Engineer: The target is a transposase from Bacillota, possibly a single domain of it: MKWDQIRNQYPERWVLVEALSAYSMNHKRNIEEMSVIAGYTNPKEAWSSYKNLHLLEPTRELYVFYTGNDYIEVIEQPFTGIRGLQ

The starting antibody Fv, numbered sequentially along each chain, is: VH: QVQLVQSGAEVKETGESLNISCKVSGNSSTAGWTSWVRQMPGNGLEWMGRIDPRNSGTNYRPSFQGHVTISADKSTSTAYLQWRSLKASDTAMYYCAREEPTEPDESGSDDLLDIWGQGTMVTVSS VL: EIVMTQSPLTLPVTPGAPASISCRSSQSVYVNNTFTLLDWYLQKPGQSPQLLIYLASFRESGVPDRFSGSGSGTDFTLKISRVEAEDVGVYYCMQSLVGWDFGQGTRLEIK

Folding the sequences together gives this model.
């Protein structure tokens, strides 16, 4: 799904997504297509679900976005990890 | 509404053992980790460790490992902080804290401390 | 262990004036461009700590909108737009990425 489709289907939600089609340019990750794993009204639940799934499957390219935003932007930076991720 | 109710204040001597408790009350989930936080007189907050009541798994801050024991009784929804031999430097306020889950049976992130007990003052005299 | 450094340690404020408290972490608490695992707690005199702000910028339920959190990476700020007498206490930042490390606290006082 593209971002506009996700916003229409999950209005006013924090969405946990997996990137299906993305590329990096100028220190930005441009995400063209995503699969929606779940939507949440509470950002605490979104964080909990992201953390648990990332710990289980660290190679998946996961994000949480708020569908109230017209667009998404991902700035690439080093990730130092959660202590349990060694 | 979930509440954490701690055992009463303690006045002890060095070398004595102590076990203080933190009971989850209310009609919410009993899943999730319970943390213990120390506050020495006139000082800030210090996270000591936590326990998962479902499997009794624990994490300790290294400075507390071997000095205290954190345990839980799932049947009574109670967590415990125990010393085998108290030191004068153990004089402090002790809080239990945990994350309130948004759903009764859901495990949260275990990162937030949004429910706190009233505290247990422990005074250790030499 | 992540060292959390707060500034100032004591903050005297005139009632109705704004207040700003700084917190700096020894390493990034930012996860994957999505979450900043920095929380703010208030301990009022004679009370248990209470959560004010989670994930750097979200207010806990029941927290007045005069409280706001911001920042990224290693530098974070708690702001109070108009300080009231009930805001007196010690403010702690805490990282929740791995382990739990509190800042040393900022004591807010009415002068």

Analyst: All structures and binding changes here are computed, and none is confirmed by measurement.

Engineer: What does LC W100Q do?

Analyst: Predicted affinity is essentially unchanged. Neither tryptophan nor glutamine at this CDR-L3 position keeps a steady contact with the target. A few packing contacts elsewhere drop out at no evident cost, and the starting design remains the baseline.

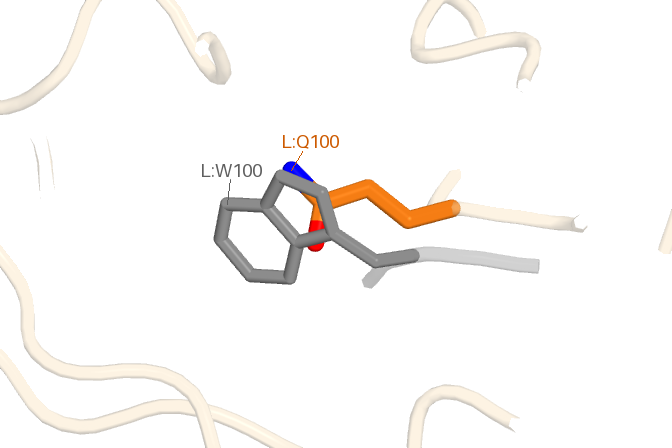
LC W100Q, with no target residue near enough to draw; close-ups show old side chains in gray, new ones in orange and target residues in blue. Only one of the repeated predictions is pictured each time, with dashes for its possible hydrogen bonds; some don't hold up in repeat predictions, and the text doesn't count them.

Engineer: And LC F35N, in CDR-L1?

Analyst: It is a far poorer predicted binder. The phenylalanine rests against target A46, W47, Y50 and V64, whereas the asparagine mutant cannot be placed reliably. A small polar amide probably cannot replace a ring on such a hydrophobic patch.

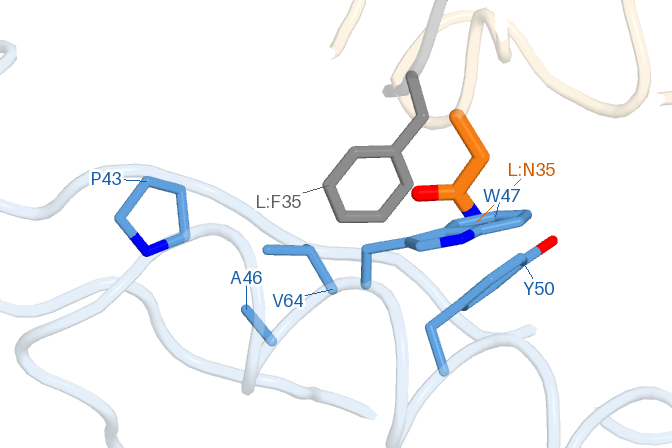
LC F35N laid onto the earlier pose, with target P43, A46, W47, Y50 and V64.

Engineer: How does HC T102P compare?

Analyst: The calculation rates it about level, so the baseline stands. Proline lies against target E45 as threonine does, suggesting that this CDR-H3 position does not need a hydroxyl. HC D111 loses its contacts with target W47 without a clear penalty.

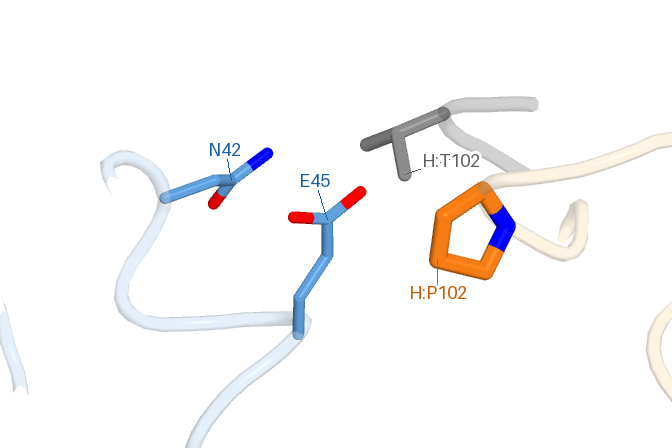
HC T102P beside target N42 and E45.

Engineer: What about LC N32W+W100Q?

Analyst: This mutant is expected to enhance affinity and becomes the baseline. In CDR-L1, N32 hydrogen-bonds to target Y50 and the backbone of L62. Tryptophan gives up those bonds but spreads across target W47, Y50, Y63, V64, F65 and V74. The pose shifts, and LC N33 gains a backbone hydrogen bond to target N69. Since LC Q100 still makes no steady contact and is neutral alone, the likely cause is the large indole covering nonpolar surface.

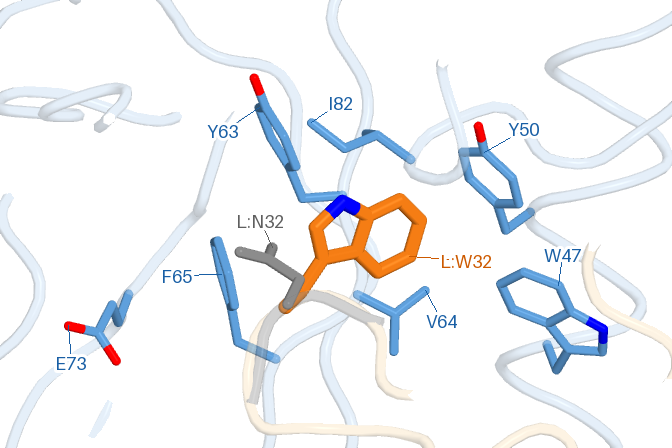
LC N32W, with the old binder laid onto the new pose, among target W47, Y50, Y63, V64 and F65.

Engineer: Next is HC D110T with LC G99E.

Analyst: The calculation disfavors the pair. HC D110 has no steady contact, while threonine meets target K44 and W47, with a backbone hydrogen bond to the latter. LC G99 grazes target Q86, and glutamate finds no lasting partner. As the binder repositions, LC W32 leaves target V64 and F65. That may be the cost, but neither substitution can be singled out.

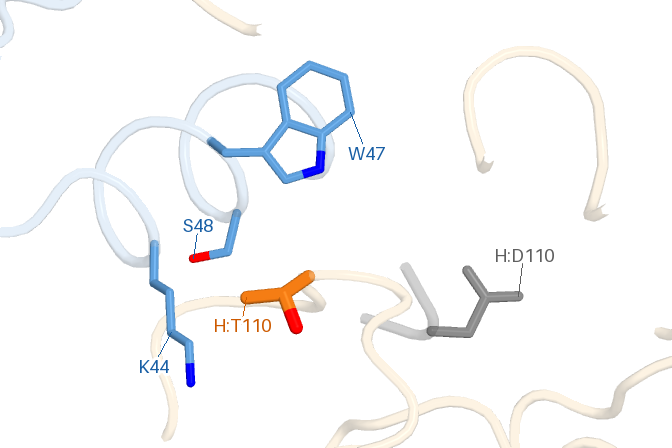
HC D110T, with the old binder laid onto the new pose, near target K44, W47 and S48.

Engineer: What happens with HC E106D+S107T and LC W32N?

Analyst: That combination is expected to reduce affinity. In CDR-H3, E106 and S107 hydrogen-bond to target S48 and N52 respectively, and their replacements only brush those residues. LC N32 regains its bond to the target L62 backbone, but of the tryptophan's broad footprint it keeps only target Y50. The pose moves, and new contacts from HC S109 and D110 apparently fail to compensate. Either chain's losses could contribute.

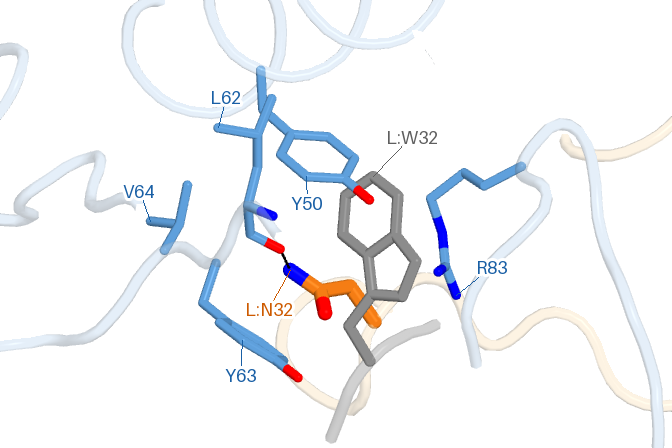
LC W32N, with the old binder laid onto the new pose, near target Y50, L62, Y63 and V64.

Engineer: And the framework substitution LC Y54E?

Analyst: It is superior by the score and is carried forward. Tyrosine simply lies against target K44, whereas glutamate keeps that contact and adds a salt bridge, which plausibly explains the gain. It comes with a trade: the pose shifts, HC D114 loses its own salt bridge to that lysine, and LC N33 picks up target Y71.

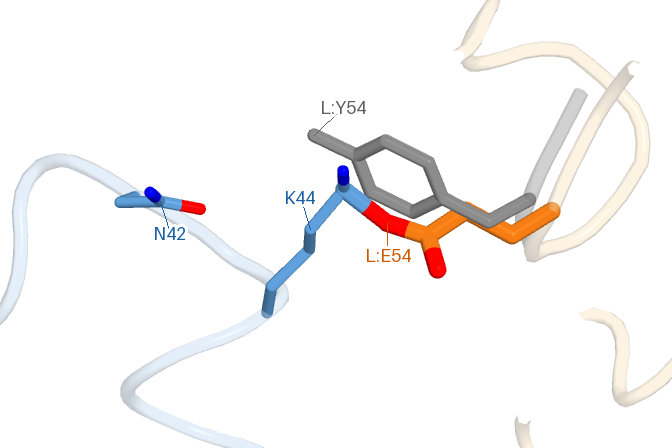
LC Y54E beside target N42 and K44.

Engineer: How does LC W32Y fare?

Analyst: Predicted affinity falls sharply. The tryptophan spans target W47, Y50, Y63, V64, F65 and V74, and with tyrosine no dependable binding arrangement emerges. Being aromatic is apparently insufficient, so the indole's size and shape may matter. The contacts do not explain why the drop is so steep.

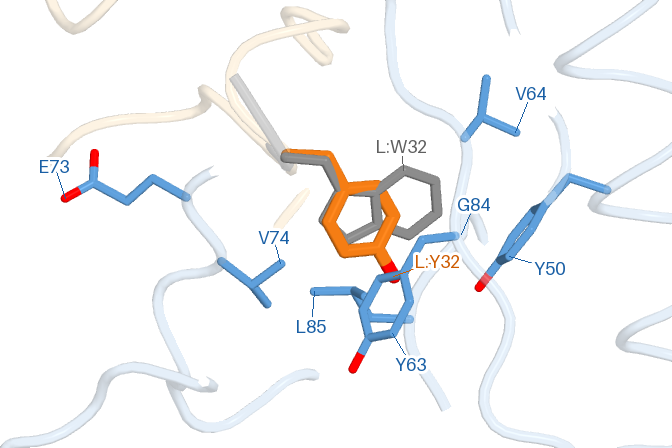
LC W32Y with target Y50, Y63, V64 and V74.

Engineer: What about HC G108S?

Analyst: The calculation sees no real difference, and it is not kept. This CDR-H3 glycine has no steady contact and serine only skims target L55, so the position looks peripheral.

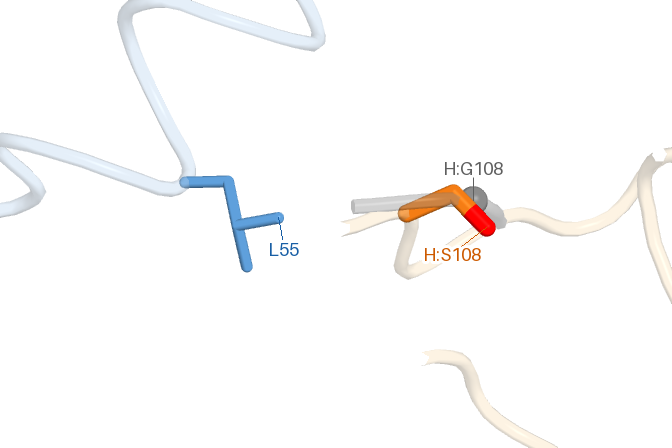
HC G108S, with the old binder laid onto the new pose, near target L55.

Engineer: And HC G108S+D110T together with LC F58Y?

Analyst: They come out about even with the baseline, which stays. HC S108 makes no steady contact, while HC T110 reaches target K51, unlike the aspartate. In CDR-L2, tyrosine retains the phenylalanine's contact with target P43 and adds K44. These extra contacts bring no net predicted gain.

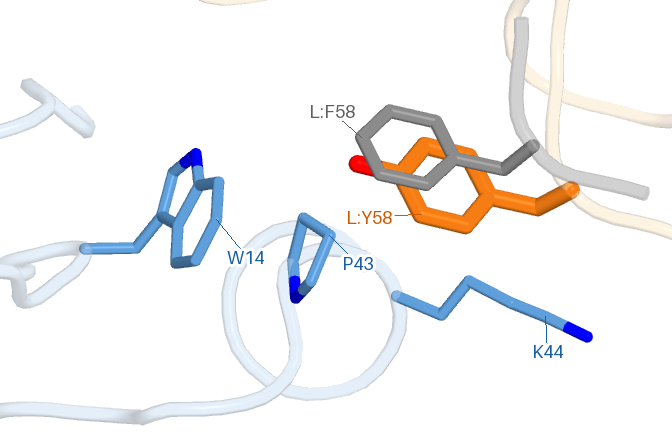
LC F58Y near target W14, P43 and K44.

Engineer: What does LC V31I+F35S give?

Analyst: It is strongly disfavored by the calculation. LC V31 has no steady contact in the baseline, but LC F35 sits against target W14, P43, W47 and V64, and the mutant has no reliable pose. Losing the ring is the likelier cause, given LC F35N, although the isoleucine could contribute.

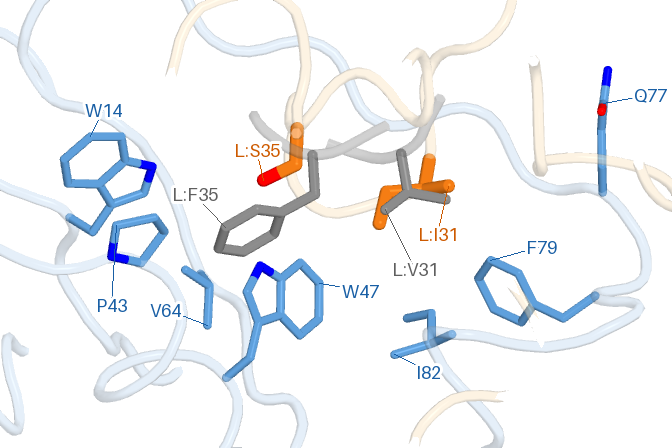
LC V31I+F35S with target W14, P43, W47, V64 and F79.

Engineer: What about HC D110T alone?

Analyst: It is a better predicted binder and becomes the baseline. Where aspartate has no lasting partner, threonine nestles against target K51, L55 and I82, and LC V98 also gains target P78. An uncharged side chain with a methyl group probably suits this partly nonpolar spot. The earlier mutants containing it show no gain, so its benefit seems to depend on the accompanying residues.

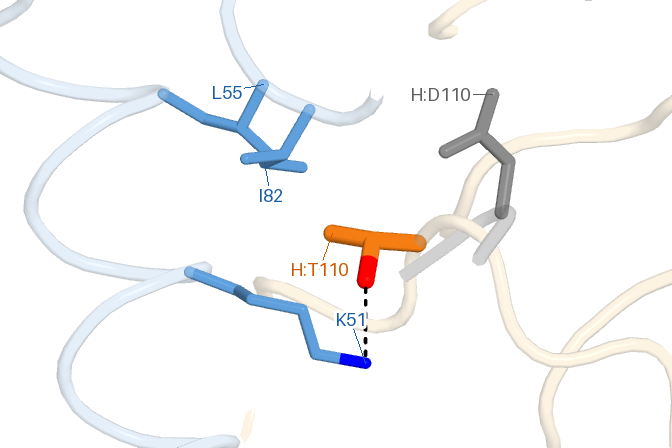
HC D110T, with the old binder laid onto the new pose, against target K51, L55 and I82.

Engineer: Now HC G108S with LC F58Y+S96T?

Analyst: The calculation favors this mutant, and all three substitutions are kept. The contacts hardly explain why. HC S108 skims target N52 and L55 as glycine does, and LC Y58 meets target P43 and K44 as phenylalanine does in this baseline. In CDR-L3, S96 grazes target G81 and I82, and threonine only G81. LC R59 gains a backbone hydrogen bond to target K44, but no single substitution can take the credit.

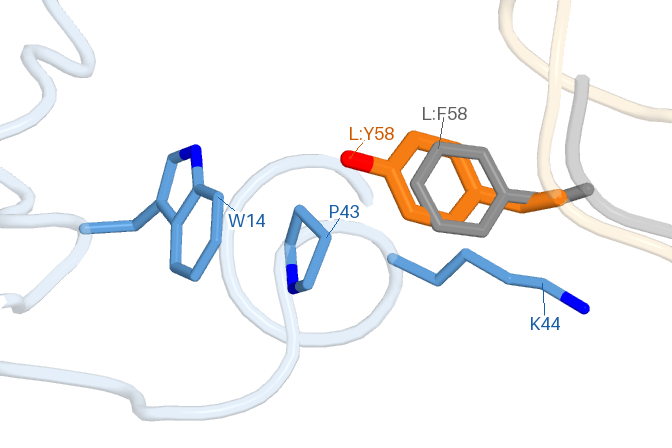
LC F58Y beside target W14, P43 and K44.

Engineer: How about HC L112Y?

Analyst: It is inferior by the score. This CDR-H3 leucine has only a glancing contact with target K51, while tyrosine presses against K51 and N52 and hydrogen-bonds to their backbones. However, the pose shifts, HC T110 loses its packing and hydrogen bond with target K51, and HC W33 leaves target I82. The larger ring seems to gain its contacts at other residues' expense.

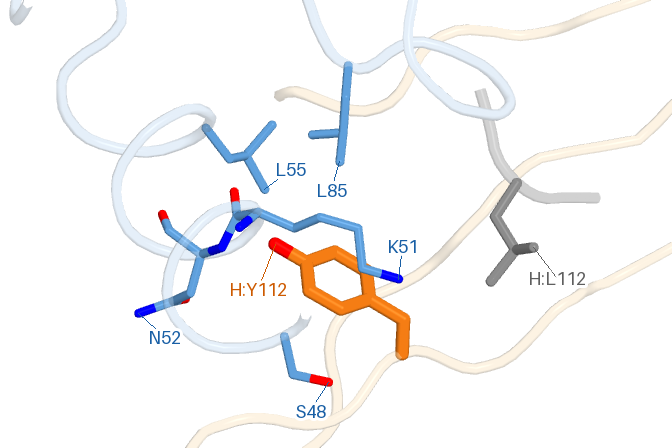
HC L112Y near target S48, K51, N52 and L55.

Engineer: And LC L55F, in CDR-L2?

Analyst: It is expected to reduce affinity greatly. Leucine rests on target W47, and phenylalanine touches K44 as well, but the binder moves. HC W33 loses target I82, HC T110 stops packing against target K51, and HC R50 loses its hydrogen bond to the target G81 backbone. The ring probably fits poorly here, with effects that reach the other chain.

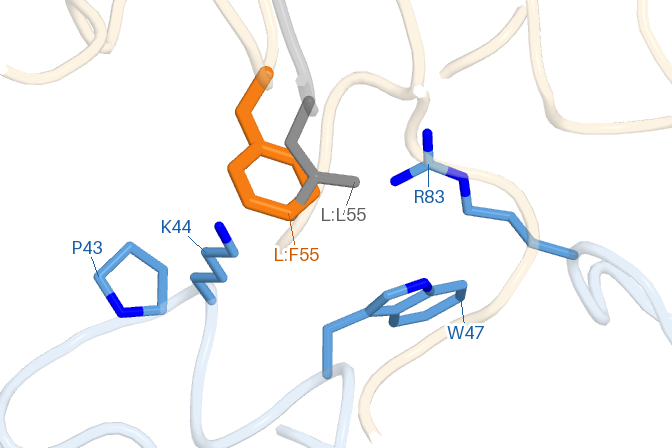
LC L55F near target P43, K44, W47 and R83.

Engineer: What of HC T58S with LC L55I+G99S?

Analyst: This mutant is a much poorer predicted binder. HC position 58, in CDR-H2, has no steady contact either way, and LC S99 keeps glycine's backbone hydrogen bond to target T80. LC I55 adds target K44 to the W47 contact, but LC W32 and L37 lose target F79, and HC T110 loses its hydrogen bond to target K51. Together with LC L55F, this hints that leucine's shape matters, though the isoleucine's effect is not isolated.

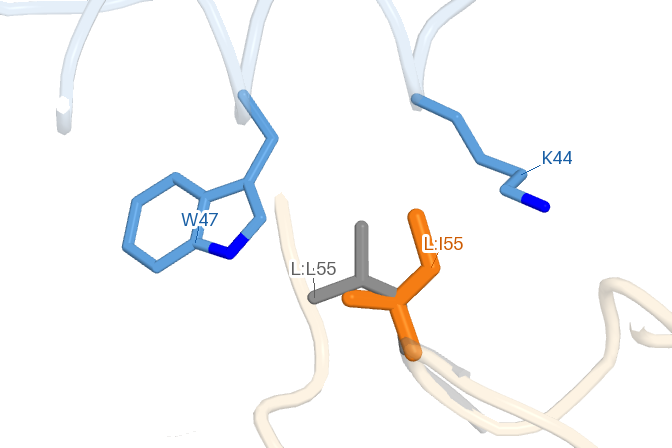
LC L55I beside target K44 and W47.

Engineer: Which design is best overall?

Analyst: The one carrying HC G108S+D110T and LC N32W+Y54E+F58Y+S96T+W100Q. It is a far better predicted binder than the start, with a confidently modelled interface: VH: QVQLVQSGAEVKETGESLNISCKVSGNSSTAGWTSWVRQMPGNGLEWMGRIDPRNSGTNYRPSFQGHVTISADKSTSTAYLQWRSLKASDTAMYYCAREEPTEPDESSSTDLLDIWGQGTMVTVSS VL: EIVMTQSPLTLPVTPGAPASISCRSSQSVYVWNTFTLLDWYLQKPGQSPQLLIELASYRESGVPDRFSGSGSGTDFTLKISRVEAEDVGVYYCMQTLVGQDFGQGTRLEIK

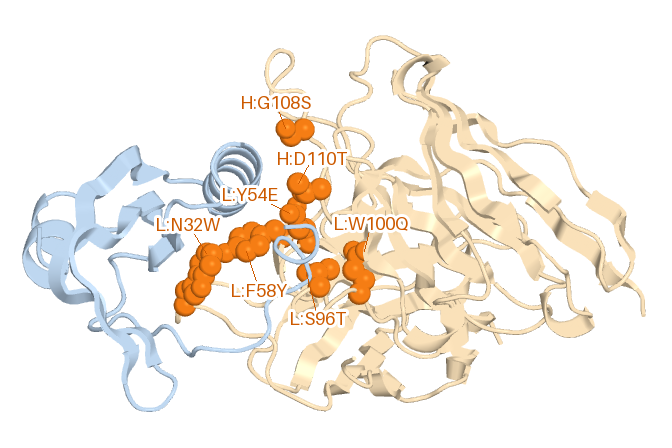
The final complex, with the target in pale blue, the binder in pale orange and side chains that differ from the start as orange spheres.

Engineer: So what does this target want from a binder?

Analyst: The predictions favor large hydrophobic side chains on the surface around target W47, Y50 and V64, with tryptophan at LC 32 and phenylalanine at LC 35, and leucine at LC 55 against W47. They favor acidic partners for the lysines: LC E54 and E60 lie at target K44, while HC E99 and D111 form salt bridges with target K51. Threonine suits HC 110, between target K51 and I82. The final model also holds the target loop from P78 to G81 through LC L97, V98 and G99 and HC R50, though those contacts are not tested individually.

The calculations argue against small polar residues at LC 35, tyrosine or asparagine at LC 32, and bulkier rings at LC 55 or HC 112. An added contact appears to help only when the rest of the interface can accommodate it.